# A nanobody against a Comamonas Fis family transcriptional regulator

Target, a Fis family transcriptional regulator from Comamonas (possibly one domain of it): MSRTRFFRSGGKPQGDPLKAINHHHTLLKAQEVADTMQPLRDGFGVMRAGVASHDHYVVVYTIFRIASEIEKQGVVRGLAEHIQQALQACDSYYSRCMCADVWTAHELEFSELDAMANMIELHEFQLKQLTLAELHAAARKLIARTQSTGGEVYRADIDLKNMKPMQQQKQGVPA

Starting binder, a nanobody and the first parent: QVQLVESGGGLVQPGRSLRLSCAASGYTDDDTLAAWYRQAPGKQRELVASIGFGDRTNYADSVKGRFTISRDNGKNTVYLQMNSLKPEDTAVYYCNVGFGKYWGQGTQVTVSS

The two are predicted to dock like this:
């Protein structure tokens, strides 16, 4: 199926076929885009304020990893450099916050803020070009990776509007 | 089940080199940040080096120019090349992936003059 588009020309979204058969091959509605973007905007907001928890960071990071899976899908293309800049900014920020094996909130450096803010707007652009099924396919691919790694960060069967881990099983890792 | 196996530690004289390896099994996400930490007796565990998305690296100031982190995604292995070792580098070295969730058992590096 050759529905590939480059970033400067846009792409097509994909919806969840199990939830909305009549929306399987139609683009995400504006409210669906807004709802999907809300956890990312909220998480980024607390990061900008310099008060993000580890969990807030995980939400933002996970969504940018989904943006990377969307790029790999090939339905919406042309964002590889921006995705790289955003994920490398995430890695730099994480290393600063987790420097002593304890999470400590820090402010974003200017270059990190710029890279993440740009990627947030580009992710909204990605979503406007996808069906719900295409978005869920990208999320499911990331979840499959985290299941093979035992991680709980990337769960595709959670509420996509919140993009949060479904449950935090911390029996072996006291806070 | 994720397992990380660290190797390559030992006792060496100052100025010599060691290469640490961290072999992962059950872990296949090579885009996620991987890191080496170290912990000297009585000290907090500290970040030494990390390798993240696009193989971008980062180093603690105390090891810049002497240590090199790398990975072989085909072998699911992360390396730390440690050159010009100093007594201050004496510590247990730990490999970490999965946002701090998965750690190796640690490998001792002792640099004794």
């Amino acid at each position: 199926m050759s529905r590939t588009r480059f970033f400067r020309s846009g792409g097509k979204p994909q919806g969840d076929p199990l939830k909305a058969i009549n929306h399987h091959h139609t683009l995400l509605k504006a409210q669906e885009v807004a709802d999907t973007m809300q956890p990312l905007r909220d998480g980024f907001g607390v990061m900008r304020a310099g008060v993000a928890s580890h969990d807030h960071y995980v939400v933002v990071y996970t969504i940018f990893r989904i943006a990377s899976e969307i790029e790999k899908q090939g339905v919406v293309r042309g964002l590889a450099e921006h995705i790289q800049q955003a994920l490398q900014a995430c890695d730099s920020y994480y290393s600063r916050c987790m420097c002593a094996d304890v999470w400590t909130a820090h402010e974003l450096e200017f270059s990190e803020l710029d890279a993440m803010a740009n990627m947030i707007e580009l992710h909204e652009f990605q979503l406007k070009q996808l069906t719900l099924a295409e978005l869920h396919a990208a999320a499911r691919k990331l979840i499959a990776r985290t299941q093979s790694t035992g991680g709980e960060v990337y769960r595709a069967d959670i509420d996509l509007k919140n993009m949060k881990p479904m449950q935090q099983q911390k029996q072996g890792v006291p806070a | 089940q994720v397992q990380l196996v660290e190797s390559g530690g030992g006792l060496v004289q100052p100025g010599r080199s060691l290469r640490l390896s961290c072999a992962a099994s059950g872990y296949t996400d090579d885009d996620t940040l991987a890191a080496w930490y170290r912990q000297a007796p009585g000290k907090q565990r500290e970040l030494v080096a990390s390798i993240g998305f696009g193989d971008r690296t980062n180093y603690a100031d105390s090891v810049k120019g002497r240590f090199t982190i790398s990975r072989d995604n085909g072998k699911n292995t992360v390396y730390l090349q440690m050159n010009s070792l100093k007594p201050e580098d004496t510590a247990v070295y730990y490999c970490n992936v999965g946002f701090g969730k998965y750690w190796g058992q640690g490998t001792q590096v002792t640099v004794s003059s």

Structures and binding outcomes alike are computed: a structure prediction model judged each change, and nothing here was tested in a lab. Residues are counted straight along each chain, not by an antibody numbering scheme.

## Is the variant with T to S at position 28, D to K at 31 and F to Y at 99 a weaker or stronger partner for the target?

Much weaker, the model predicts, so the parent stays unchanged, as it does whenever a variant falls short. In CDR1, the parent's D31 forms salt bridges with the target's K72 and R145, while T28 makes little contact. In CDR3, F99 packs against the target's Y61, Y94, V153 and Y154. The variant has no reliable predicted placement. K31 probably hurts by bringing positive charge towards K72 and R145, but the three substitutions are not separated.

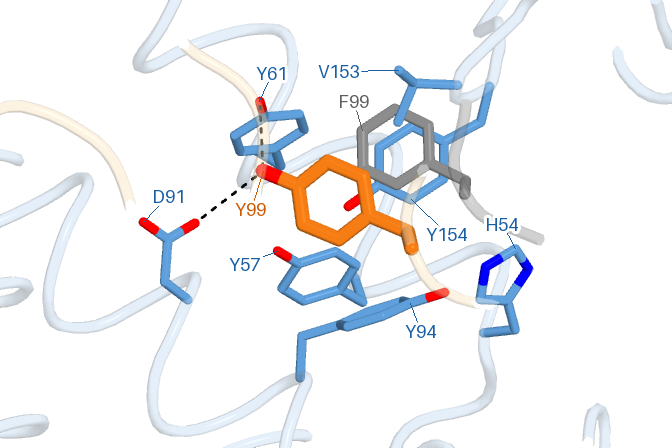
F to Y at position 99, old side chain gray and new one orange, with the target's Y61, Y94, V153 and Y154 among the residues in blue. Here and below, any dashes link polar atoms that lie close in one sampled model; the discussion ignores those that don't recur across predictions.

## Does D to N at position 31 with Y to N at 102 cost us anything in binding to the target?

Yes, a large predicted loss. N31 is close in size to D31 but uncharged, so it cannot form salt bridges with the target's K72 and R145. In CDR3, Y102's side chain hydrogen-bonds to the target's backbone at G150. The model finds no dependable pose for the variant, and either substitution could be responsible.

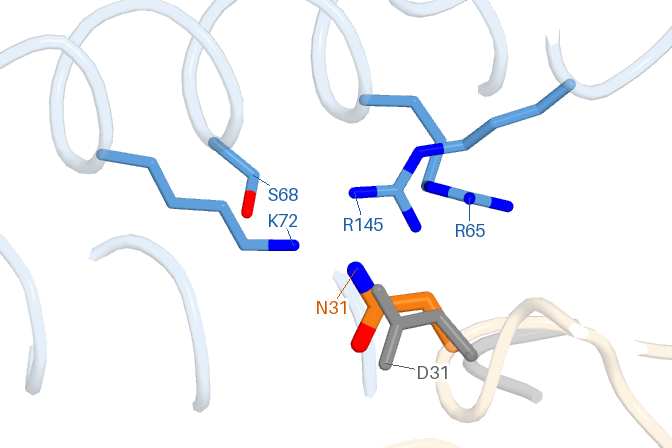
D to N at position 31, laid onto the earlier pose, with the target's R65, S68, K72 and R145.

## Tighter or looser binding after Y to K at position 27, G to A at 52 and Y to V at 102?

Far looser, by prediction. The parent's Y27, in CDR1, packs on the target's T149; G52, in CDR2, only grazes D91. Y102 again stands out: valine's side chain cannot make the hydrogen bond to G150's backbone, a likely part of the loss. With no trustworthy pose, the shares stay unknown.

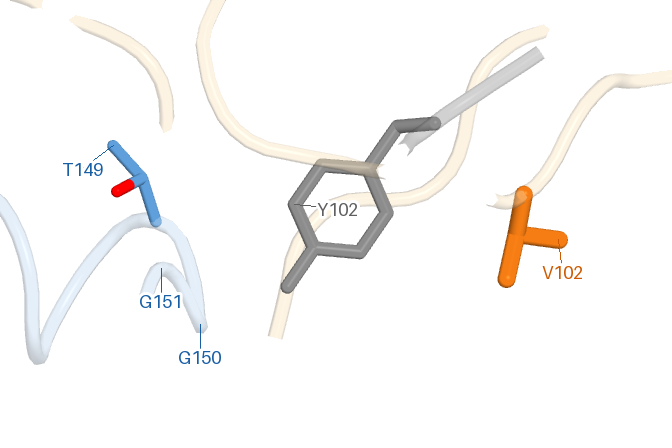
Y to V at position 102, laid onto the earlier pose, with the target's T149, G150 and G151.

## Is the variant with T to F at position 32, R to K at 56 and K to R at 101 a weaker or stronger partner for the target?

Much weaker, it is predicted. T32, in CDR1, hydrogen-bonds to the target's R65, which phenylalanine's side chain cannot do. R56, in CDR2, packs on Q88, and K101, in CDR3, forms a salt bridge with E152. Both of those substitutions keep their positive charge, so charge alone doesn't explain the result. The variant's pose is too uncertain to say more.

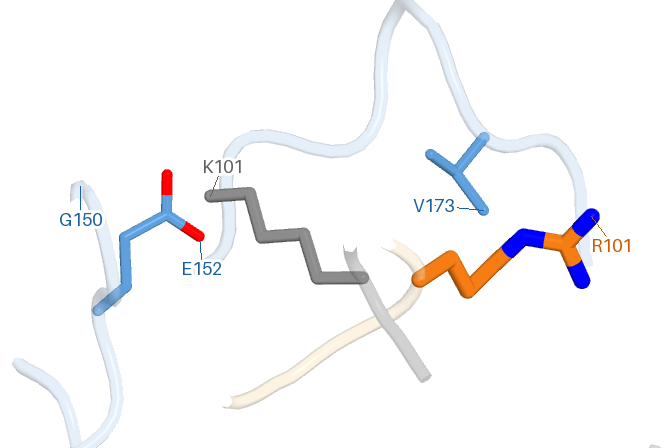
K to R at position 101, laid onto the earlier pose, with the target's G150, E152 and V173.

## Does D to E at position 31 with R to K at 56 cost us anything in binding to the target?

No, predicted binding improves, and both substitutions join the parent. E31 keeps the negative charge and forms salt bridges with the target's R65 and K72, though no longer with R145, and it sits near the like-charged E69. K56 still packs on Q88. Y37, in the framework, loses its hydrogen bond to M98's backbone. Keeping an acid among these basic residues probably matters, but the gain belongs to the pair.

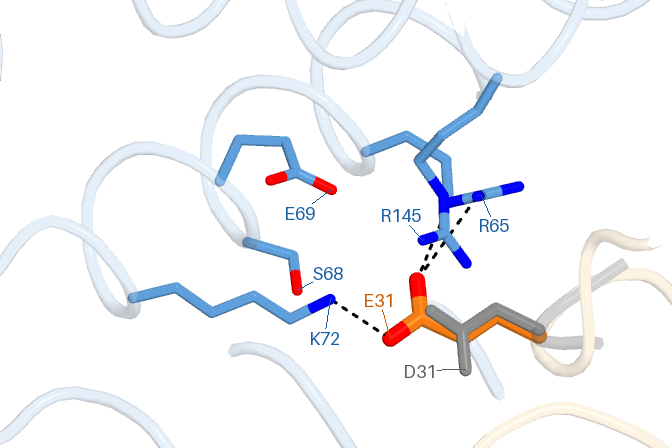
D to E at position 31, with the target's R65, S68, E69, K72 and R145.

## Tighter or looser binding after G to M at position 54 and F to G at 99?

Much looser, the model expects. M54, in CDR2, packs on the target's Q84, which G54 only brushed. G99 keeps the backbone hydrogen bond to Y94 but loses F99's packing on Y61 and V153. T32's hydrogen bond to R65 goes too. The missing aromatic ring is the likeliest reason, though the pair was tried together.

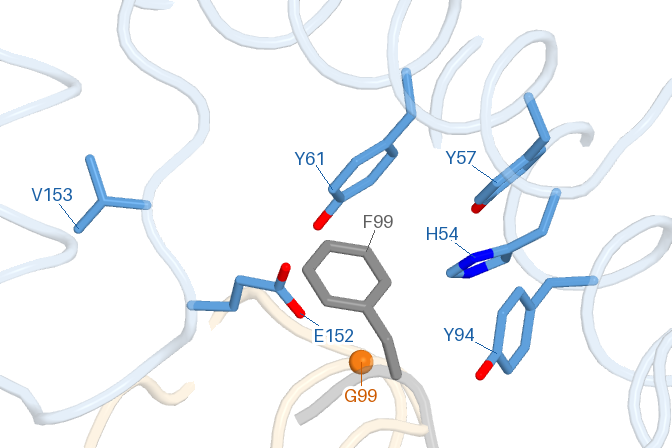
F to G at position 99, with the target's H54, Y57, Y61, Y94, E152 and V153.

## Is the variant with Y to L at position 27, L to V at 33 and G to R at 100 a weaker or stronger partner for the target?

Weaker by a wide margin, according to the prediction. The parent's Y27 packs on the target's T149 and V153, L33 in CDR1 packs on D91 and Y94, and G100 in CDR3 offers a backbone hydrogen bond to Y94. The variant has no settled pose. Arginine's bulk in place of glycine may be hard to fit, but the other two changes could also contribute.

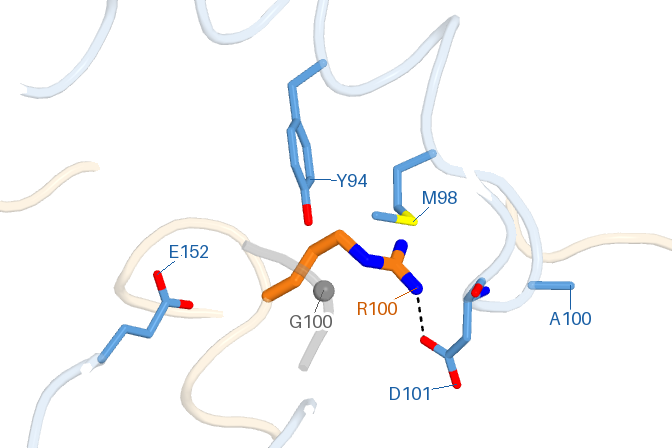
G to R at position 100, with the target's Y94, M98, A100, D101 and E152.

## Does T to S at position 28, T to V at 32 and F to Y at 53 cost us anything in binding to the target?

No, the variant is predicted to bind better, and all three substitutions carry forward. S28 gains a backbone-to-backbone hydrogen bond with the target's R145. V32 gives up T32's hydrogen bond to R65. Y53, in CDR2, keeps F53's packing on Q84 and L87 and its backbone hydrogen bonds to Q88 and D91. F99 loses its backbone bond to Y94. With contacts both gained and lost, the improvement isn't clearly explained.

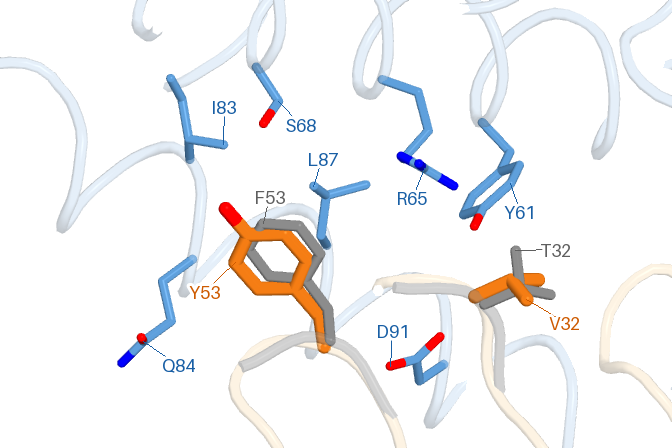
F to Y at position 53 and T to V at 32, with the target's Y61, R65, Q84, L87 and D91 among the residues drawn.

## Tighter or looser binding after L to F at position 33 and G to E at 52?

Far looser, by prediction. The binder lands in a different pose, where neither new residue holds a steady contact with the target. In the parent, L33 packs on the target's D91 and Y94, and G52 lies close to D91. A glutamate there would set negative charge near negative charge, a plausible cause, though F33 may share it.

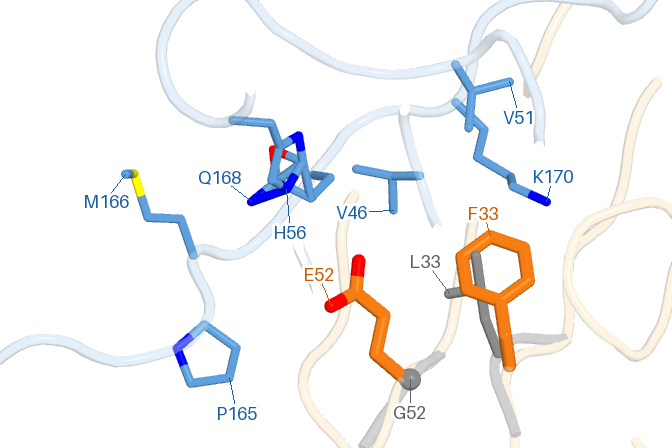
L to F at position 33 and G to E at 52, the old binder laid onto the new pose, with the target's V46, V51, H56, P165, M166, Q168 and K170.

## Is the variant with V to G at position 32, Y to M at 53 and Y to L at 102 a weaker or stronger partner for the target?

Weaker, the model predicts. Yet M53 packs on the target's Q84, L87 and Q88 and keeps the backbone hydrogen bonds to Q88 and D91, L102 now packs on T149, and E31 gains a hydrogen bond to S68. G32 touches the target only lightly, as V32 did. Against this, D29 in CDR1 loses its salt bridge with R145, which may account for some of the drop.

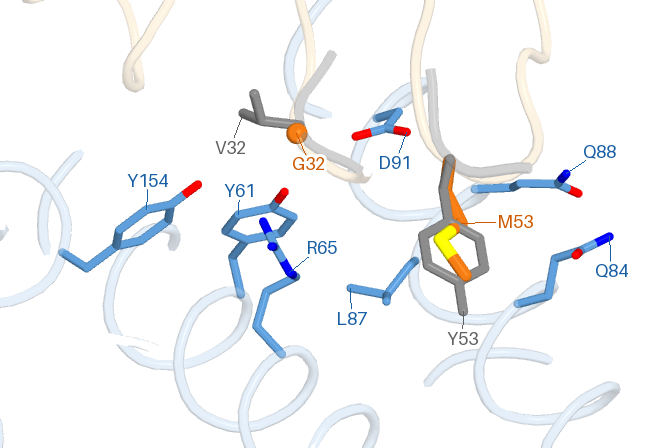
Y to M at position 53 and V to G at 32, with the target's Y61, R65, Q84, L87, Q88, D91 and Y154.

## Does Y to D at position 27, K to Y at 56 and V to I at 97 cost us anything in binding to the target?

Yes, much of the predicted binding is lost. Y27 packs on the target's T146; D27 only skims S148 and T149, and the neighboring G26 loses its backbone hydrogen bond to S148. Y56 still packs on Q88. In CDR3, I97 loses V97's faint contact with Y94. Losing tyrosine's large ring probably contributes, though not provably alone.

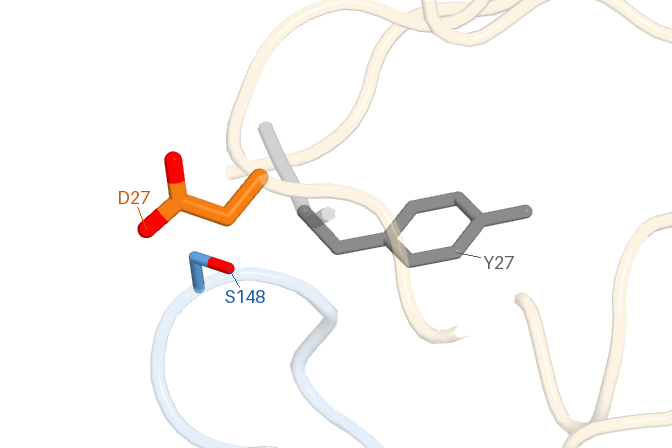
Y to D at position 27, the old binder laid onto the new pose, with the target's S148.

## Tighter or looser binding after V to I at position 32, K to S at 56 and G to N at 100?

Much looser, it is predicted. I32 makes only light contacts, much like V32, and S56 still packs on the target's Q88. The clearest change is at 100: N100 packs on M98 but loses G100's backbone hydrogen bond to Y94. That lost bond is a reasonable suspect, not an isolated cause.

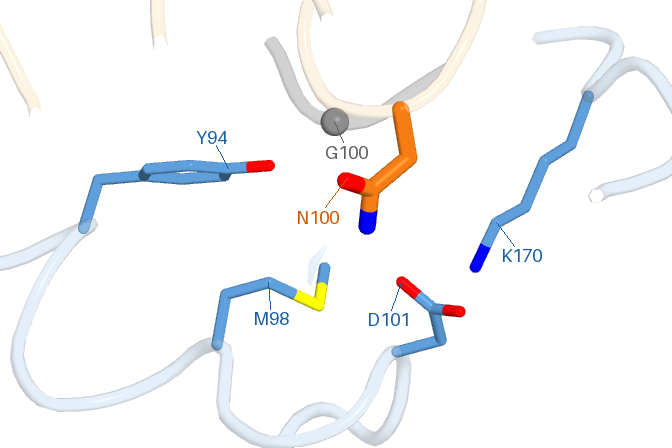
G to N at position 100, with the target's Y94, M98, D101 and K170.

## Is the variant with E to Q at position 31, L to T at 33 and G to Y at 54 a weaker or stronger partner for the target?

Much weaker, in the model's estimate, with no firm pose. The parent's E31 forms salt bridges with the target's R65 and K72; glutamine is similar in size but neutral, so it cannot. L33 packs on D91 and Y94, and G54 sits lightly by Q84 and Q88. The lost charge likely matters, but three changes are mixed here.

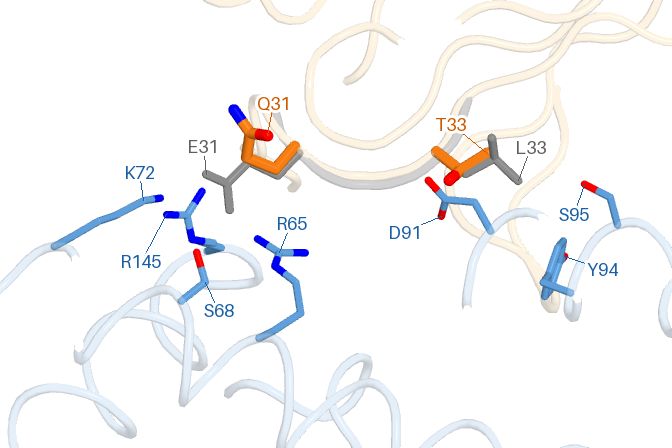
E to Q at position 31 and L to T at 33, laid onto the earlier pose, with the target's R65, K72, D91, Y94 and R145 among the residues drawn.

## Does V to W at position 32, Y to L at 53 and F to V at 99 cost us anything in binding to the target?

Yes, a large loss is predicted, and the pose can't be trusted. V32 makes only light contacts with the target's Y61 and R65. Y53 packs on Q84 and L87, and F99 packs on Y61, V153 and Y154. The variant gives up an aromatic ring at both 53 and 99, which may explain the fall, while W32 adds bulk of its own.

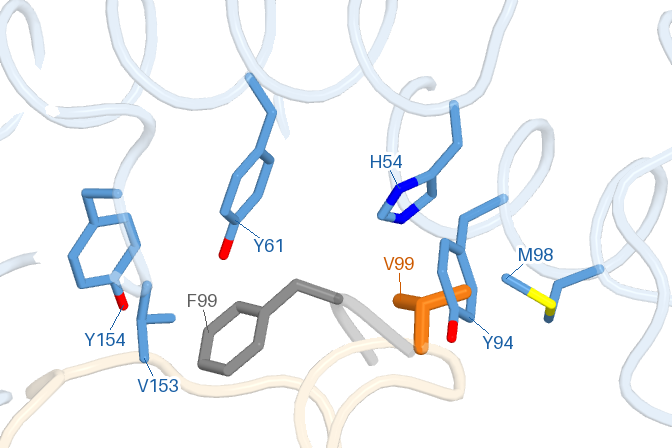
F to V at position 99, laid onto the earlier pose, with the target's H54, Y61, Y94, M98, V153 and Y154.

## Tighter or looser binding after D to P at position 29, G to Y at 54 and G to I at 98?

Far looser, the prediction says. D29 forms salt bridges with the target's R65 and R145, which uncharged proline cannot replace. G98, in CDR3, makes a backbone hydrogen bond to Y94. No dependable pose remains to show which of the three substitutions does the most harm.

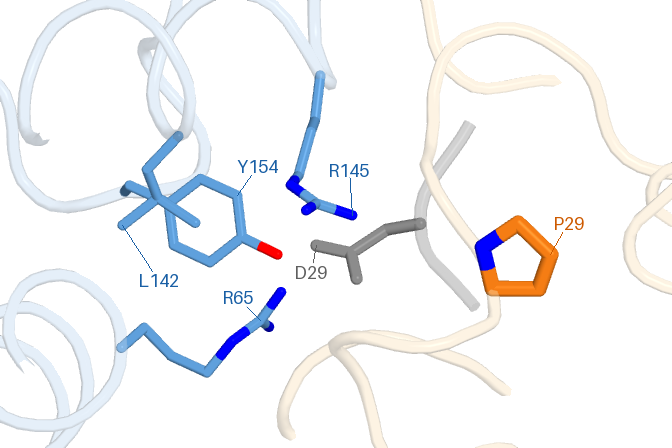
D to P at position 29, laid onto the earlier pose, with the target's R65, L142, R145 and Y154.

## Is the variant with Y to H at position 53, G to T at 98 and Y to F at 102 a weaker or stronger partner for the target?

Weaker, by prediction, though H53 looks busy. It hydrogen-bonds to the target's Y61, packs on Y61, R65, L87 and D91, and keeps the backbone bonds to Q88 and D91, but leaves Q84. T98 loses G98's backbone hydrogen bond to Y94, perhaps part of the cost. F102, like Y102, barely meets T149.

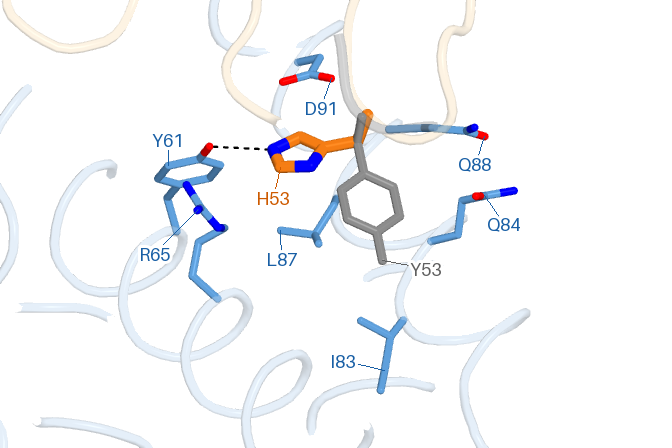
Y to H at position 53, with the target's Y61, R65, I83, Q84, L87, Q88 and D91.

## Does Y to S at position 27 with K to Y at 56 cost us anything in binding to the target?

Yes, predicted binding drops sharply, and the pose shifts. S27 only lightly touches the target's S148 and T149, where Y27 packed on T146. Y56 keeps its packing on Q88, and Y102 gains packing on G150. G26's backbone hydrogen bond to S148 and the salt bridge from D30, in CDR1, to R145 both disappear. Serine's small side chain is a likely weakness at 27.

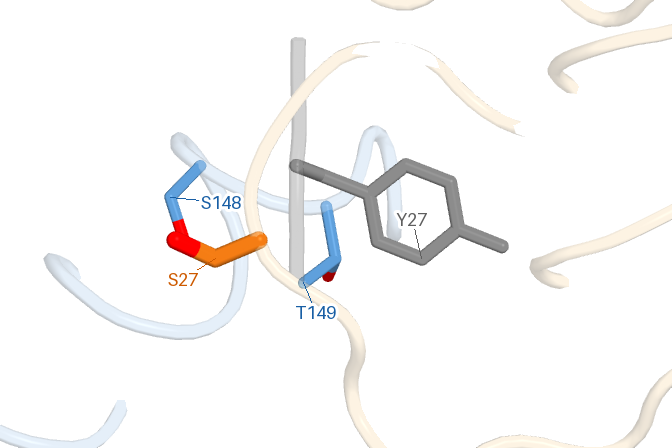
Y to S at position 27, the old binder laid onto the new pose, with the target's S148 and T149.

## Tighter or looser binding after G to R at position 54, K to S at 56 and N to R at 58?

Tighter, the model predicts, and all three substitutions are kept. All sit in CDR2. R54 hydrogen-bonds to and packs on the target's Q84, R58 packs on S92, where N58 had no steady contact, and S56 still packs on Q88. The pose shifts: Y27 now packs on G150 and G151, and S28 forms a backbone-to-backbone hydrogen bond with T149, while G26 loses its bond to S148. The two long arginines probably help by reaching polar residues, but the trio was tested only together.

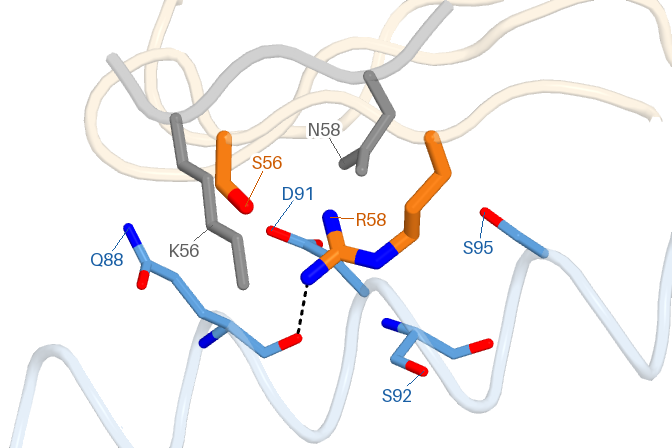
N to R at position 58 and K to S at 56, with the target's Q88, D91, S92 and S95.

## The best design overall

The last parent is the best design, predicted to bind far better than the start. It carries S28, E31, V32, Y53, R54, S56 and R58.

Final binder: QVQLVESGGGLVQPGRSLRLSCAASGYSDDEVLAAWYRQAPGKQRELVASIGYRDSTRYADSVKGRFTISRDNGKNTVYLQMNSLKPEDTAVYYCNVGFGKYWGQGTQVTVSS

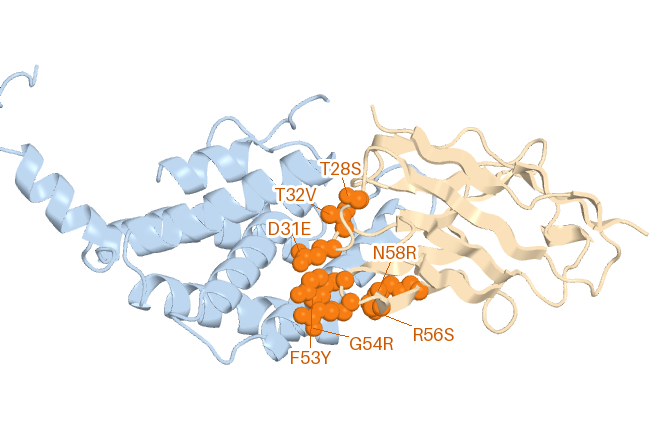
The whole final complex, target pale blue and binder pale orange, with side chains that differ from the start as orange spheres.

## What this target wants from a binder

The predictions favor acids in CDR1. D29, D30 and E31 face the target's R65, K72 and R145, and every variant with a neutral or positive residue at 31 fell sharply, always alongside other changes.

They also favor keeping Y27, L33 and F99. Every replacement tried at these positions came with a large predicted loss, though never alone. F99 packs among the target's tyrosines, and L33 against D91 and Y94.

In CDR2, an aromatic residue suits 53: F and Y both served, while M, H and L came with losses. Arginines at 54 and 58 look useful beside Q84 and S92. Position 56 is forgiving: R, K, S and Y all pack on Q88.

In CDR3, keep K101 opposite E152, and be wary of replacing G98, G100 or Y102; each attempt came with a loss. Above all, avoid positive charge at 31 and added negative charge near D91. These are leads from combined changes, not proofs.